# Nanobody variants against a Balneolaceae coiled coil protein

The target, a coiled coil domain-containing protein from Balneolaceae: MATREEYIEKLEAQLKEWNARIDKLQERANQESQELKEKANRKVARLKDKRSQLRDKLEKIKDSGEDAFEKIKVDAEVLWKDVKEGFAELQSILRE

The starting binder, a nanobody (VHH): QVQLVESGGGLVQPGGSLRLSCAASGFTLEKSEMNWVRQPPGKGLEWVSGIDRFFNLTTYADSVEGRFTIIRDNDKKMVYLQMTSLKTEDTAVYYCARWPFPFDDDDDEHEGQGTQVTVSS

Backbone model:
């Protein structure tokens, strides 16, 4: 079981990696036709929203004690799954 | 160079079990996230399961949670997808990948040919 401090460090690293990947996908989307670009950019916006919600959970973990950590961690893991699904949706659009 | 080779697919009946294998080379498996994705006939790619590099957290799409298990074996350089209680909607070509889907910018991470799973009576 990761400590609260370990979880914070690793989640920060994951969010940074996802930021970079979102930027690459947005750049890729900007190279497509206007119709496909608009469709992909809607999914990019959804990804950015889910990442922002996950950033909010990270900040709550930083501000919480150990008692609240496990509850917030469960919420963060649901958002993690949503982000993974969002990446899959966006890439499916861009592979068309 | 990065190589991912899927195997273990086949024809099974509903309710059956199957274990997919992914042989990984050209990178440090234990320091990488790994994912299974699938493409049902006539549909786009969908993410199935993943194991992250930071926590070894396993995650699953809602449609497979409770039925599928992702397993990483760092010593053998293998990732597995253990599938049970298979349904006809699980019919797809299954791929493993370090990212939910490969991108053009990561030419080292070309997906393999995949492995076909067909669930039919």
């Amino acid at each position: 079981m990761a400590t609260r401090e370990e979880y914070i460090e690793k989640l920060e690293a994951q969010l940074k990696e996802w930021n970079a990947r979102i930027d690459k996908l947005q750049e890729r989307a900007n190279q497509e036709s206007q119709e496909l670009k608009e469709k992909a950019n809607r999914k990019v916006a959804r990804l950015k929203d889910k990442r922002s919600q996950l950033r909010d959970k990270l900040e709550k973990i930083k501000d919480s004690g150990e008692d609240a950590f496990e509850k917030i961690k469960v919420d963060a893991e649901v958002l993690w799954k949503d982000v993974k699904e969002g990446f899959a949706e966006l890439q499916s659009i861009l592979r068309e | 160079q990065v190589q991912l080779v899927e195997s273990g697919g086949g024809l099974v009946q509903p309710g059956g079990s199957l274990r997919l294998s992914c042989a990984a080379s050209g990178f440090t498996l234990e320091k990488s996230e790994m994912n299974w994705v699938r493409q049902p006939p006539g549909k786009g790619l969908e993410w199935v399961s993943g194991i992250d590099r930071f926590f070894n957290l396993t995650t699953y799409a809602d449609s497979v949670e409770g039925r599928f298990t992702i397993i990483r074996d760092n010593d053998k350089k293998m990732v597995y997808l253990q599938m049970t209680s298979l349904k006809t909607e699980d019919t797809a070509v299954y791929y493993c990948a370090r990212w939910p889907f490969p991108f053009d910018d990561d030419d080292d991470e070309h997906e393999g040919q995949g492995t076909q799973v067909t669930v039919s009576s």

Residues are numbered sequentially along each chain, with no antibody scheme applied. All structures and binding effects described here came from computation, not from measurement.

## The site

The nanobody lay against a helical surface formed by two stretches of the target, roughly Tyr7 to Arg28 and Glu77 to Arg95. From its second complementarity-determining region (CDR2), Arg53 formed a salt bridge with target Glu17, while Phe54 and Phe55 covered a patch that included target Tyr7, Lys10, Ala13 and Trp80. Binder Glu33 paired with target Arg21 and Lys84, and binder Asn35 hydrogen-bonded to the same lysine. In CDR3, Trp99 rested against target Arg21 and Phe87, and residues 101 to 103 gathered around target Gln91.

Each variant was built on the best design so far, called the incumbent, and compared with it.

## CDR3 and its neighbours

Carrying D104Q, the nanobody was predicted to bind about as well as the starting design. Neither the original aspartate nor the glutamine kept a lasting contact with the target, so the negative charge at this CDR3 position seemed to matter little. The swap was not kept.

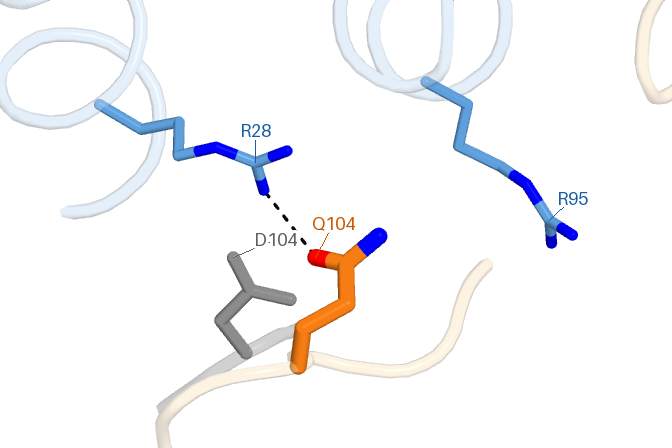
The D104Q swap near target Arg28 and Arg95, with the old side chain in gray, the new one in orange and target residues in blue. Only one of the repeated predictions is pictured each time, with dashes for its possible hydrogen bonds; a bond that most other predictions lack is treated as absent in the text.

A variant combining E33D, N35P, P102R and D104S was expected, if tested, to come out about level with the incumbent. It adopted a different pose. The shorter Asp33 kept the salt bridge to target Arg21 but lost the one to Lys84, Pro35 gave up the hydrogen bond to Lys84, and Arg102 lacked the backbone hydrogen bond that proline had made to target Gln91.

Binder Ser104, however, now lay against target Trp80 and hydrogen-bonded to Lys84. This may have offset the losses, although the four swaps could not be judged separately. None was carried forward.

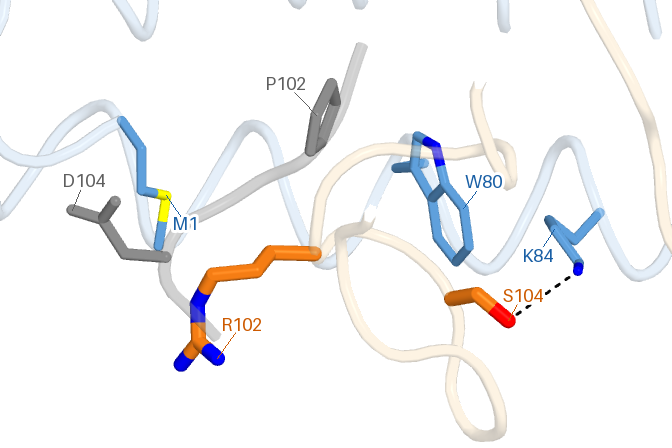
P102R and D104S with target Met1, Trp80 and Lys84, the old binder laid onto the new pose.

The combination of R53Y, W99Y, F101Q and D104Q could be called a heavy loser for predicted binding. No reliable pose emerged, so the new contacts were unknown. The swaps replaced the arginine that paired with target Glu17, the tryptophan on target Arg21 and Phe87, and the phenylalanine on target Ala88 and Gln91. D104Q alone had been neutral, which cast suspicion on the other three without singling one out. The starting design remained the incumbent.

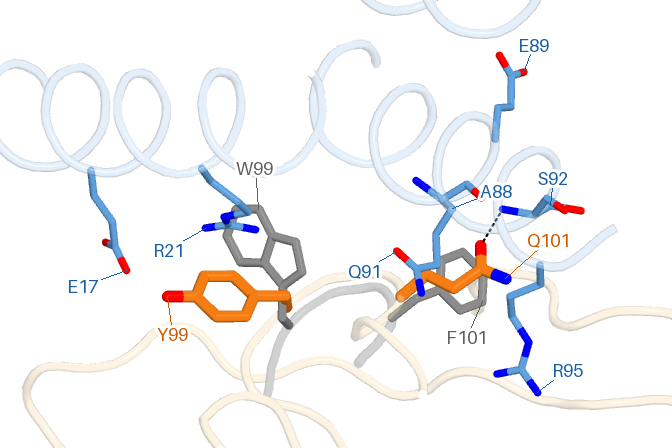
F101Q and W99Y, with target residues including Glu17, Arg21, Ala88 and Gln91.

## The loops around target Glu17 and Gln91

The computed effect of R53N on binding, judged against the incumbent, was a reduction. Binder Arg53 had reached target Glu17 with a long, positively charged side chain, whereas asparagine is short and neutral. Loss of the salt bridge was the likely cause, though the variant could not be placed on the target with confidence. Arg53 stayed.

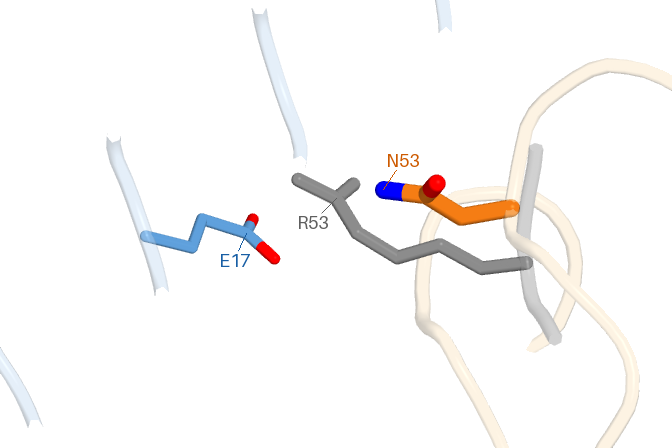
R53N beside target Glu17.

With F101N, the nanobody was predicted to be a far stronger binder than the incumbent. Phe101 had leaned on target Ala88 and Gln91 and made a backbone hydrogen bond to Gln91. Asn101 merely grazed target Glu17, too little to explain the gain directly.

The pose had shifted, however. Binder Leu45 gained contact with target Gln91 and Ser92, and binder Trp99 with Lys84, while binder Leu57 left target Glu77. Binder Pro102 now sat against the target helix bearing Glu17. One reading was that replacing the bulky ring with a small polar group let the loop and framework settle more favorably. This variant became the incumbent.

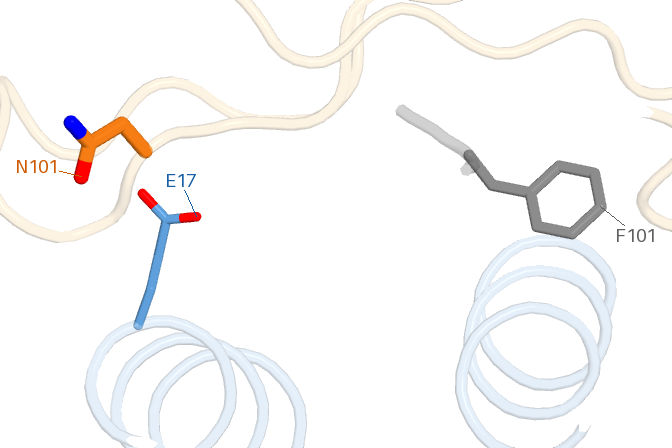
F101N with target Glu17, the old binder laid onto the new pose.

If tested, P102L was expected to fall far behind the new incumbent. Pro102 had nestled among target Glu17, Ala20, Arg21 and Lys24, with a backbone hydrogen bond to Lys24. The pose moved, leaving Leu102 only brushing target Gln91 and Arg95.

Binder Trp99 lost its contacts with target Lys84 and Phe87, and binder Tyr60 its backbone hydrogen bond to Lys81. New links from binder Glu33 to Arg21 and from the Pro100 backbone to Gln91 apparently did not compensate. In this version of the loop, the compact, rigid proline may have held a useful shape, and it was retained.

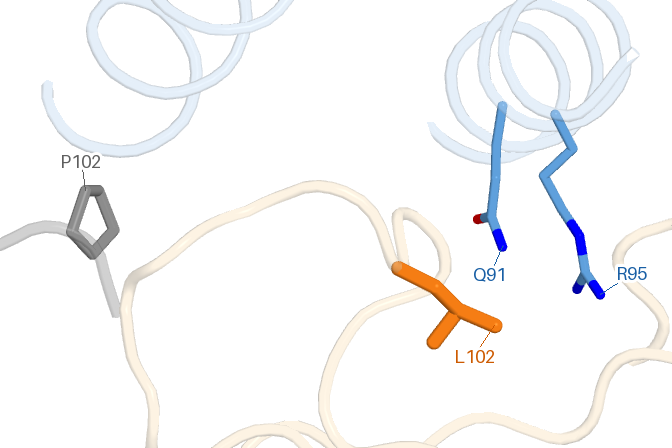
P102L with target Gln91 and Arg95, the old binder laid onto the new pose.

R53A was a predicted loser for binding by a wide margin. The methyl group of alanine cannot replace the salt bridge from binder Arg53 to target Glu17, and again no dependable pose was found. Together with R53N, this suggested that the charge pair helped to anchor the nanobody. The swap was discarded.

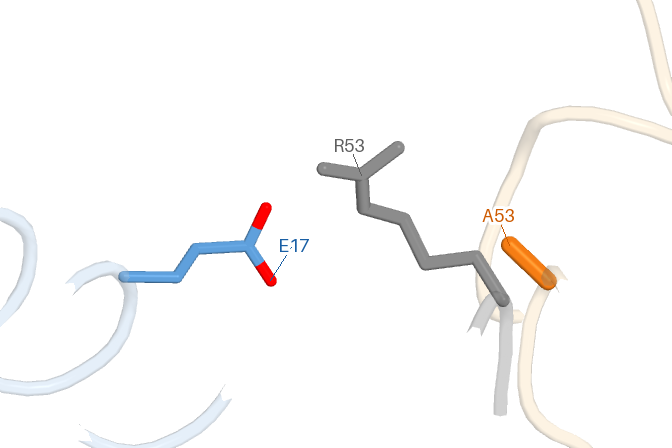
R53A with target Glu17, the variant laid onto the earlier design's pose.

## Target Lys84 and the adjoining loop contacts

The modelled effect of N35D, F55M, P102S and E109S together was a large reduction in binding. In the incumbent, Asn35 had hydrogen-bonded to target Lys84, Phe55 had covered target Tyr7, Lys10, Leu11 and Trp80, and Pro102 had rested on the Glu17 helix. Binder Glu109 had formed salt bridges with target Arg21 and Arg28.

The variant thus gave up an aromatic ring, a backbone restraint and a paired charge at once. Without a trustworthy pose or separate swaps, the loss could not be assigned to any one of the four, and the set was rejected.

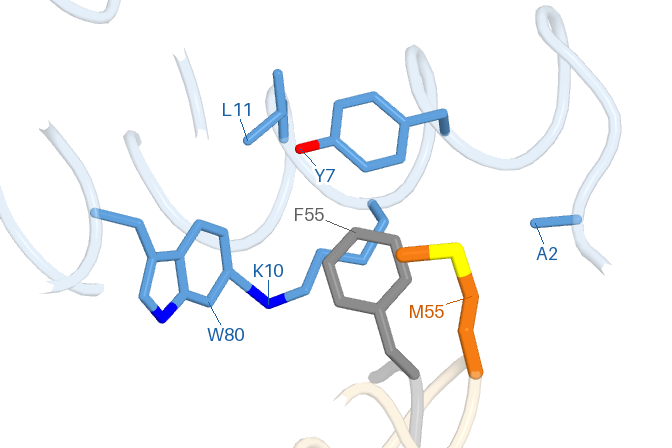
F55M with target Ala2, Tyr7, Lys10, Leu11 and Trp80.

Carrying N35F, the nanobody was predicted to be a weaker binder than the incumbent. Position 35, at the edge of CDR1, traded its hydrogen bond to target Lys84 for contact with Gln91, and the pose shifted. Binder Glu33 gained a salt bridge to target Arg21, binder Trp47 moved from Lys81 to Ala88, and binder Leu57 met Trp80, while binder Leu45 withdrew from Gln91 and Ser92. A large nonpolar ring was probably a poor substitute for a polar partner to the lysine. The incumbent stood.

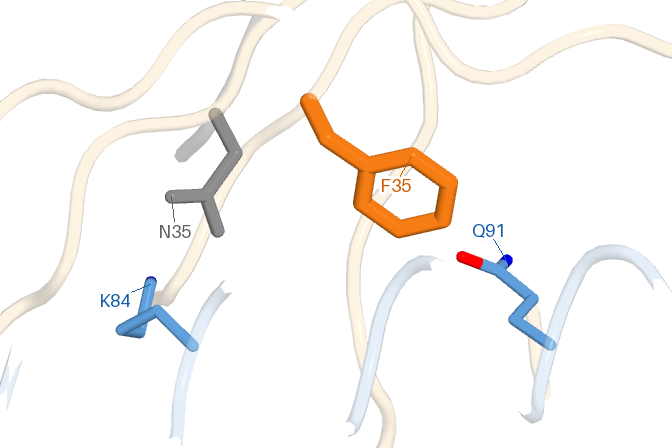
N35F with target Lys84 and Gln91.

In a test, P102F would be expected to finish far behind the incumbent. Phe102 lay against target Gln91 instead of occupying the proline's seat between target Glu17 and Lys24. Its neighbour Phe103 also lost contact with target Lys16, Glu17 and Ala20. As with leucine, a larger residue introduced alone seemed to draw this part of CDR3 off the helix. The swap was not kept.

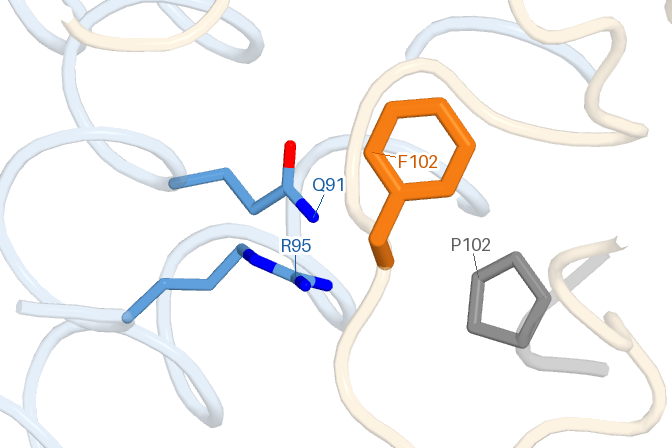
P102F with target Gln91 and Arg95, the old binder laid onto the new pose.

N35D on its own could be called a winner for predicted binding. Aspartate is nearly the size of asparagine but carries a negative charge, and it turned the hydrogen bond to target Lys84 into a salt bridge.

Binder Glu33, Leu45, Trp47 and Leu57 changed contacts just as they had with N35F. Because those changes accompanied both a loss and a gain, the new charge pair was the likelier source of the improvement. The result also showed that a helpful swap could be hidden in an unfavorable combination, as N35D had been earlier. The incumbent now carried F101N and N35D.

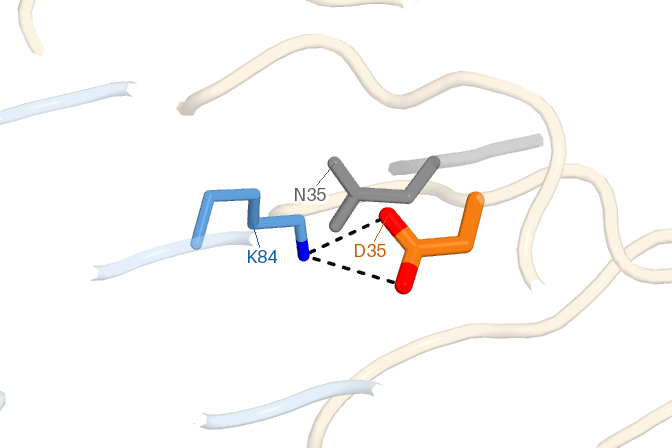
N35D beside target Lys84.

## Along the CDR3 loop

The predicted effect of T58P, P102L, F103D and D108E, judged against that incumbent, was an improvement in binding. Position 58, just past the CDR2 tip, made no persistent target contact as either threonine or proline. Pro102 had touched target Glu17, Ala20 and Arg21, whereas Leu102 lay against Glu17 and made a backbone hydrogen bond to it. Asp103 gave up the phenylalanine's contacts with target Lys16, Glu17 and Ala20, and the longer Glu108 just reached target Arg28.

Elsewhere, binder Leu45 returned to target Gln91 and Ser92, and binder Trp47 moved from Ala88 back to Lys81. Binder Leu57 left Trp80, and binder Phe54 lost a backbone hydrogen bond to Lys10.

These exchanges offered no clear explanation of the gain. P102L alone had been very unfavorable in an earlier incumbent, so its effect probably depended on the surrounding sequence, perhaps on residue 103 or 35. No single swap could take the credit, and all four were carried forward.

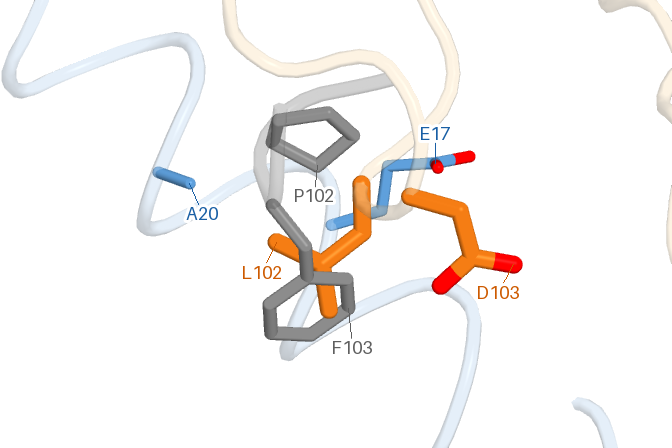
P102L and F103D with target Glu17 and Ala20, the old binder laid onto the new pose.

With E109G, the nanobody was modelled as binding much like the incumbent. Binder Glu109 had touched target Gln91 and hydrogen-bonded to it, while glycine made no stable contact. That bond seemed to contribute little, as often happens when water can satisfy both partners. Glu109 remained.

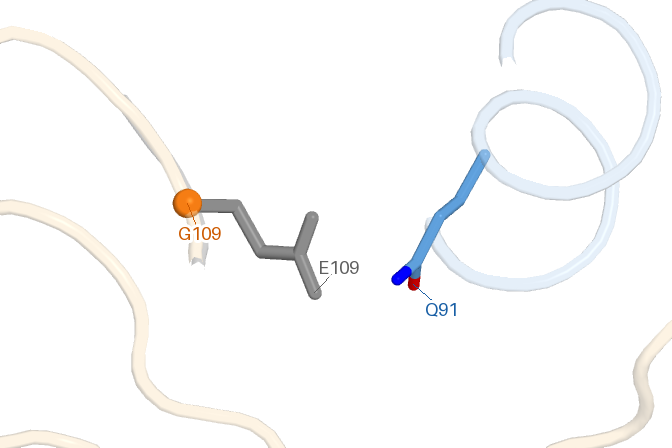
E109G beside target Gln91.

If tested, D106F was expected to come out roughly even with the incumbent. Neither side chain at this CDR3 position engaged the target steadily. An aromatic ring generally helps only when it has a surface to lie against, and this one apparently found none. The swap was set aside.

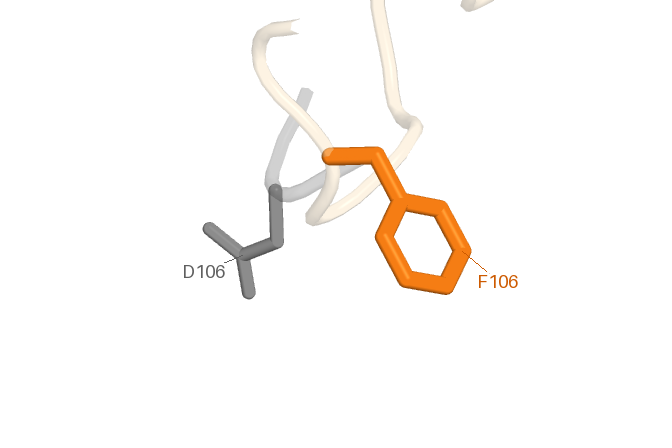
D106F, with no target residue close enough to be drawn.

E108D could be called neutral for predicted binding. Restoring the original aspartate turned a glancing contact with target Arg28 into a salt bridge, yet brought no evident benefit. An exposed charge pair on a flexible loop may repay little more than the cost of forming it. The result also suggested that D108E had not been essential to the earlier combined gain. The incumbent kept Glu108.

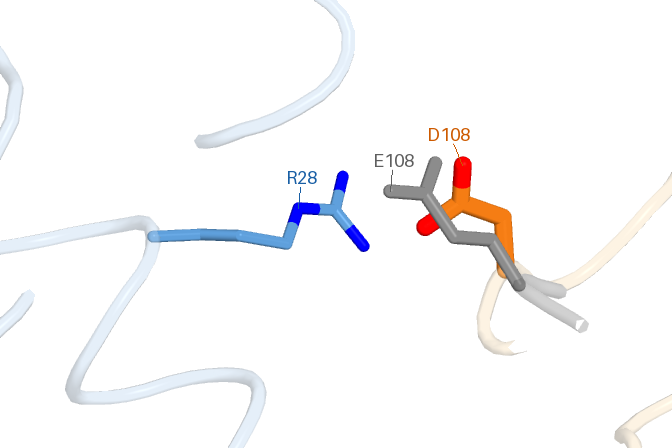
E108D beside target Arg28.

The computed effect of N101D on binding was about neutral. Like asparagine, Asp101 only skimmed target Glu17, so its added negative charge was perhaps too loosely engaged to incur a penalty. Either small polar residue seemed to suit the position, and Asn101 stayed.

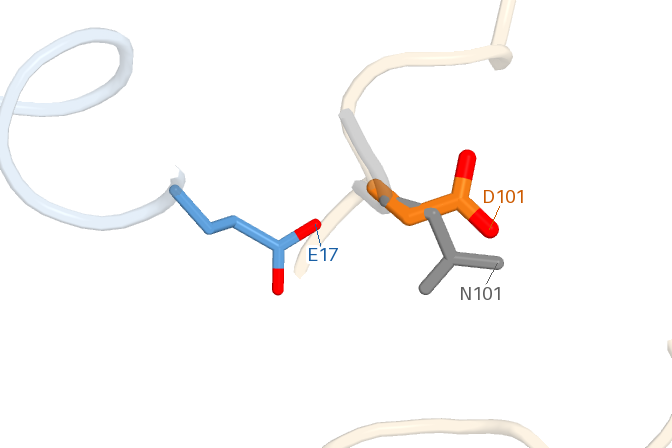
N101D beside target Glu17.

## The whole interface

The best design carried N35D, T58P, F101N, P102L, F103D and D108E. It was predicted to bind far better than the start, and its interface was modelled with confidence.

Its sequence: QVQLVESGGGLVQPGGSLRLSCAASGFTLEKSEMDWVRQPPGKGLEWVSGIDRFFNLPTYADSVEGRFTIIRDNDKKMVYLQMTSLKTEDTAVYYCARWPNLDDDDDEEHEGQGTQVTVSS

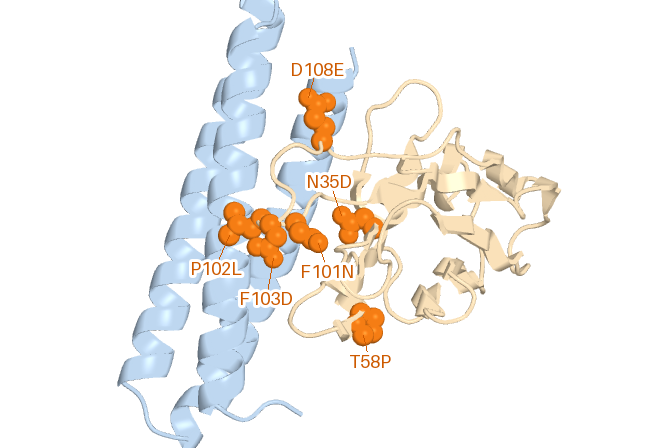
The whole final complex, with the target in pale blue, the binder in pale orange and the side chains that differ from the start as orange spheres.

The predictions favored a binder that answered the target's charges at particular places: arginine at 53 for target Glu17, and aspartate at 35 for target Lys84. Further salt bridges joined binder Glu33 to Arg21 and Lys84, binder Asp62 and Glu65 to Lys81, and binder Glu111 to Arg95, although Glu33 also sat near the like charge of target Glu17.

Large nonpolar side chains supplied the packing. Binder Phe54 and Phe55 covered the patch around target Lys10 and Trp80, and binder Trp99 spanned target Arg21, Leu25, Phe87 and Gln91. Framework Leu45 and Trp47 lay along the target helix from Lys81 to Arg95. Support for these residues, and for the further salt bridges, came from modelled contacts, since none was swapped alone.

In CDR3, the predictions favored a small polar residue over phenylalanine at 101, and were largely indifferent to the single swaps at 104, 106, 108 and 109. They argued against a short neutral residue at 53, a bulky ring at 35, and replacing Pro102 on its own with a larger side chain. Leucine at 102 was favored only in the company of other swaps.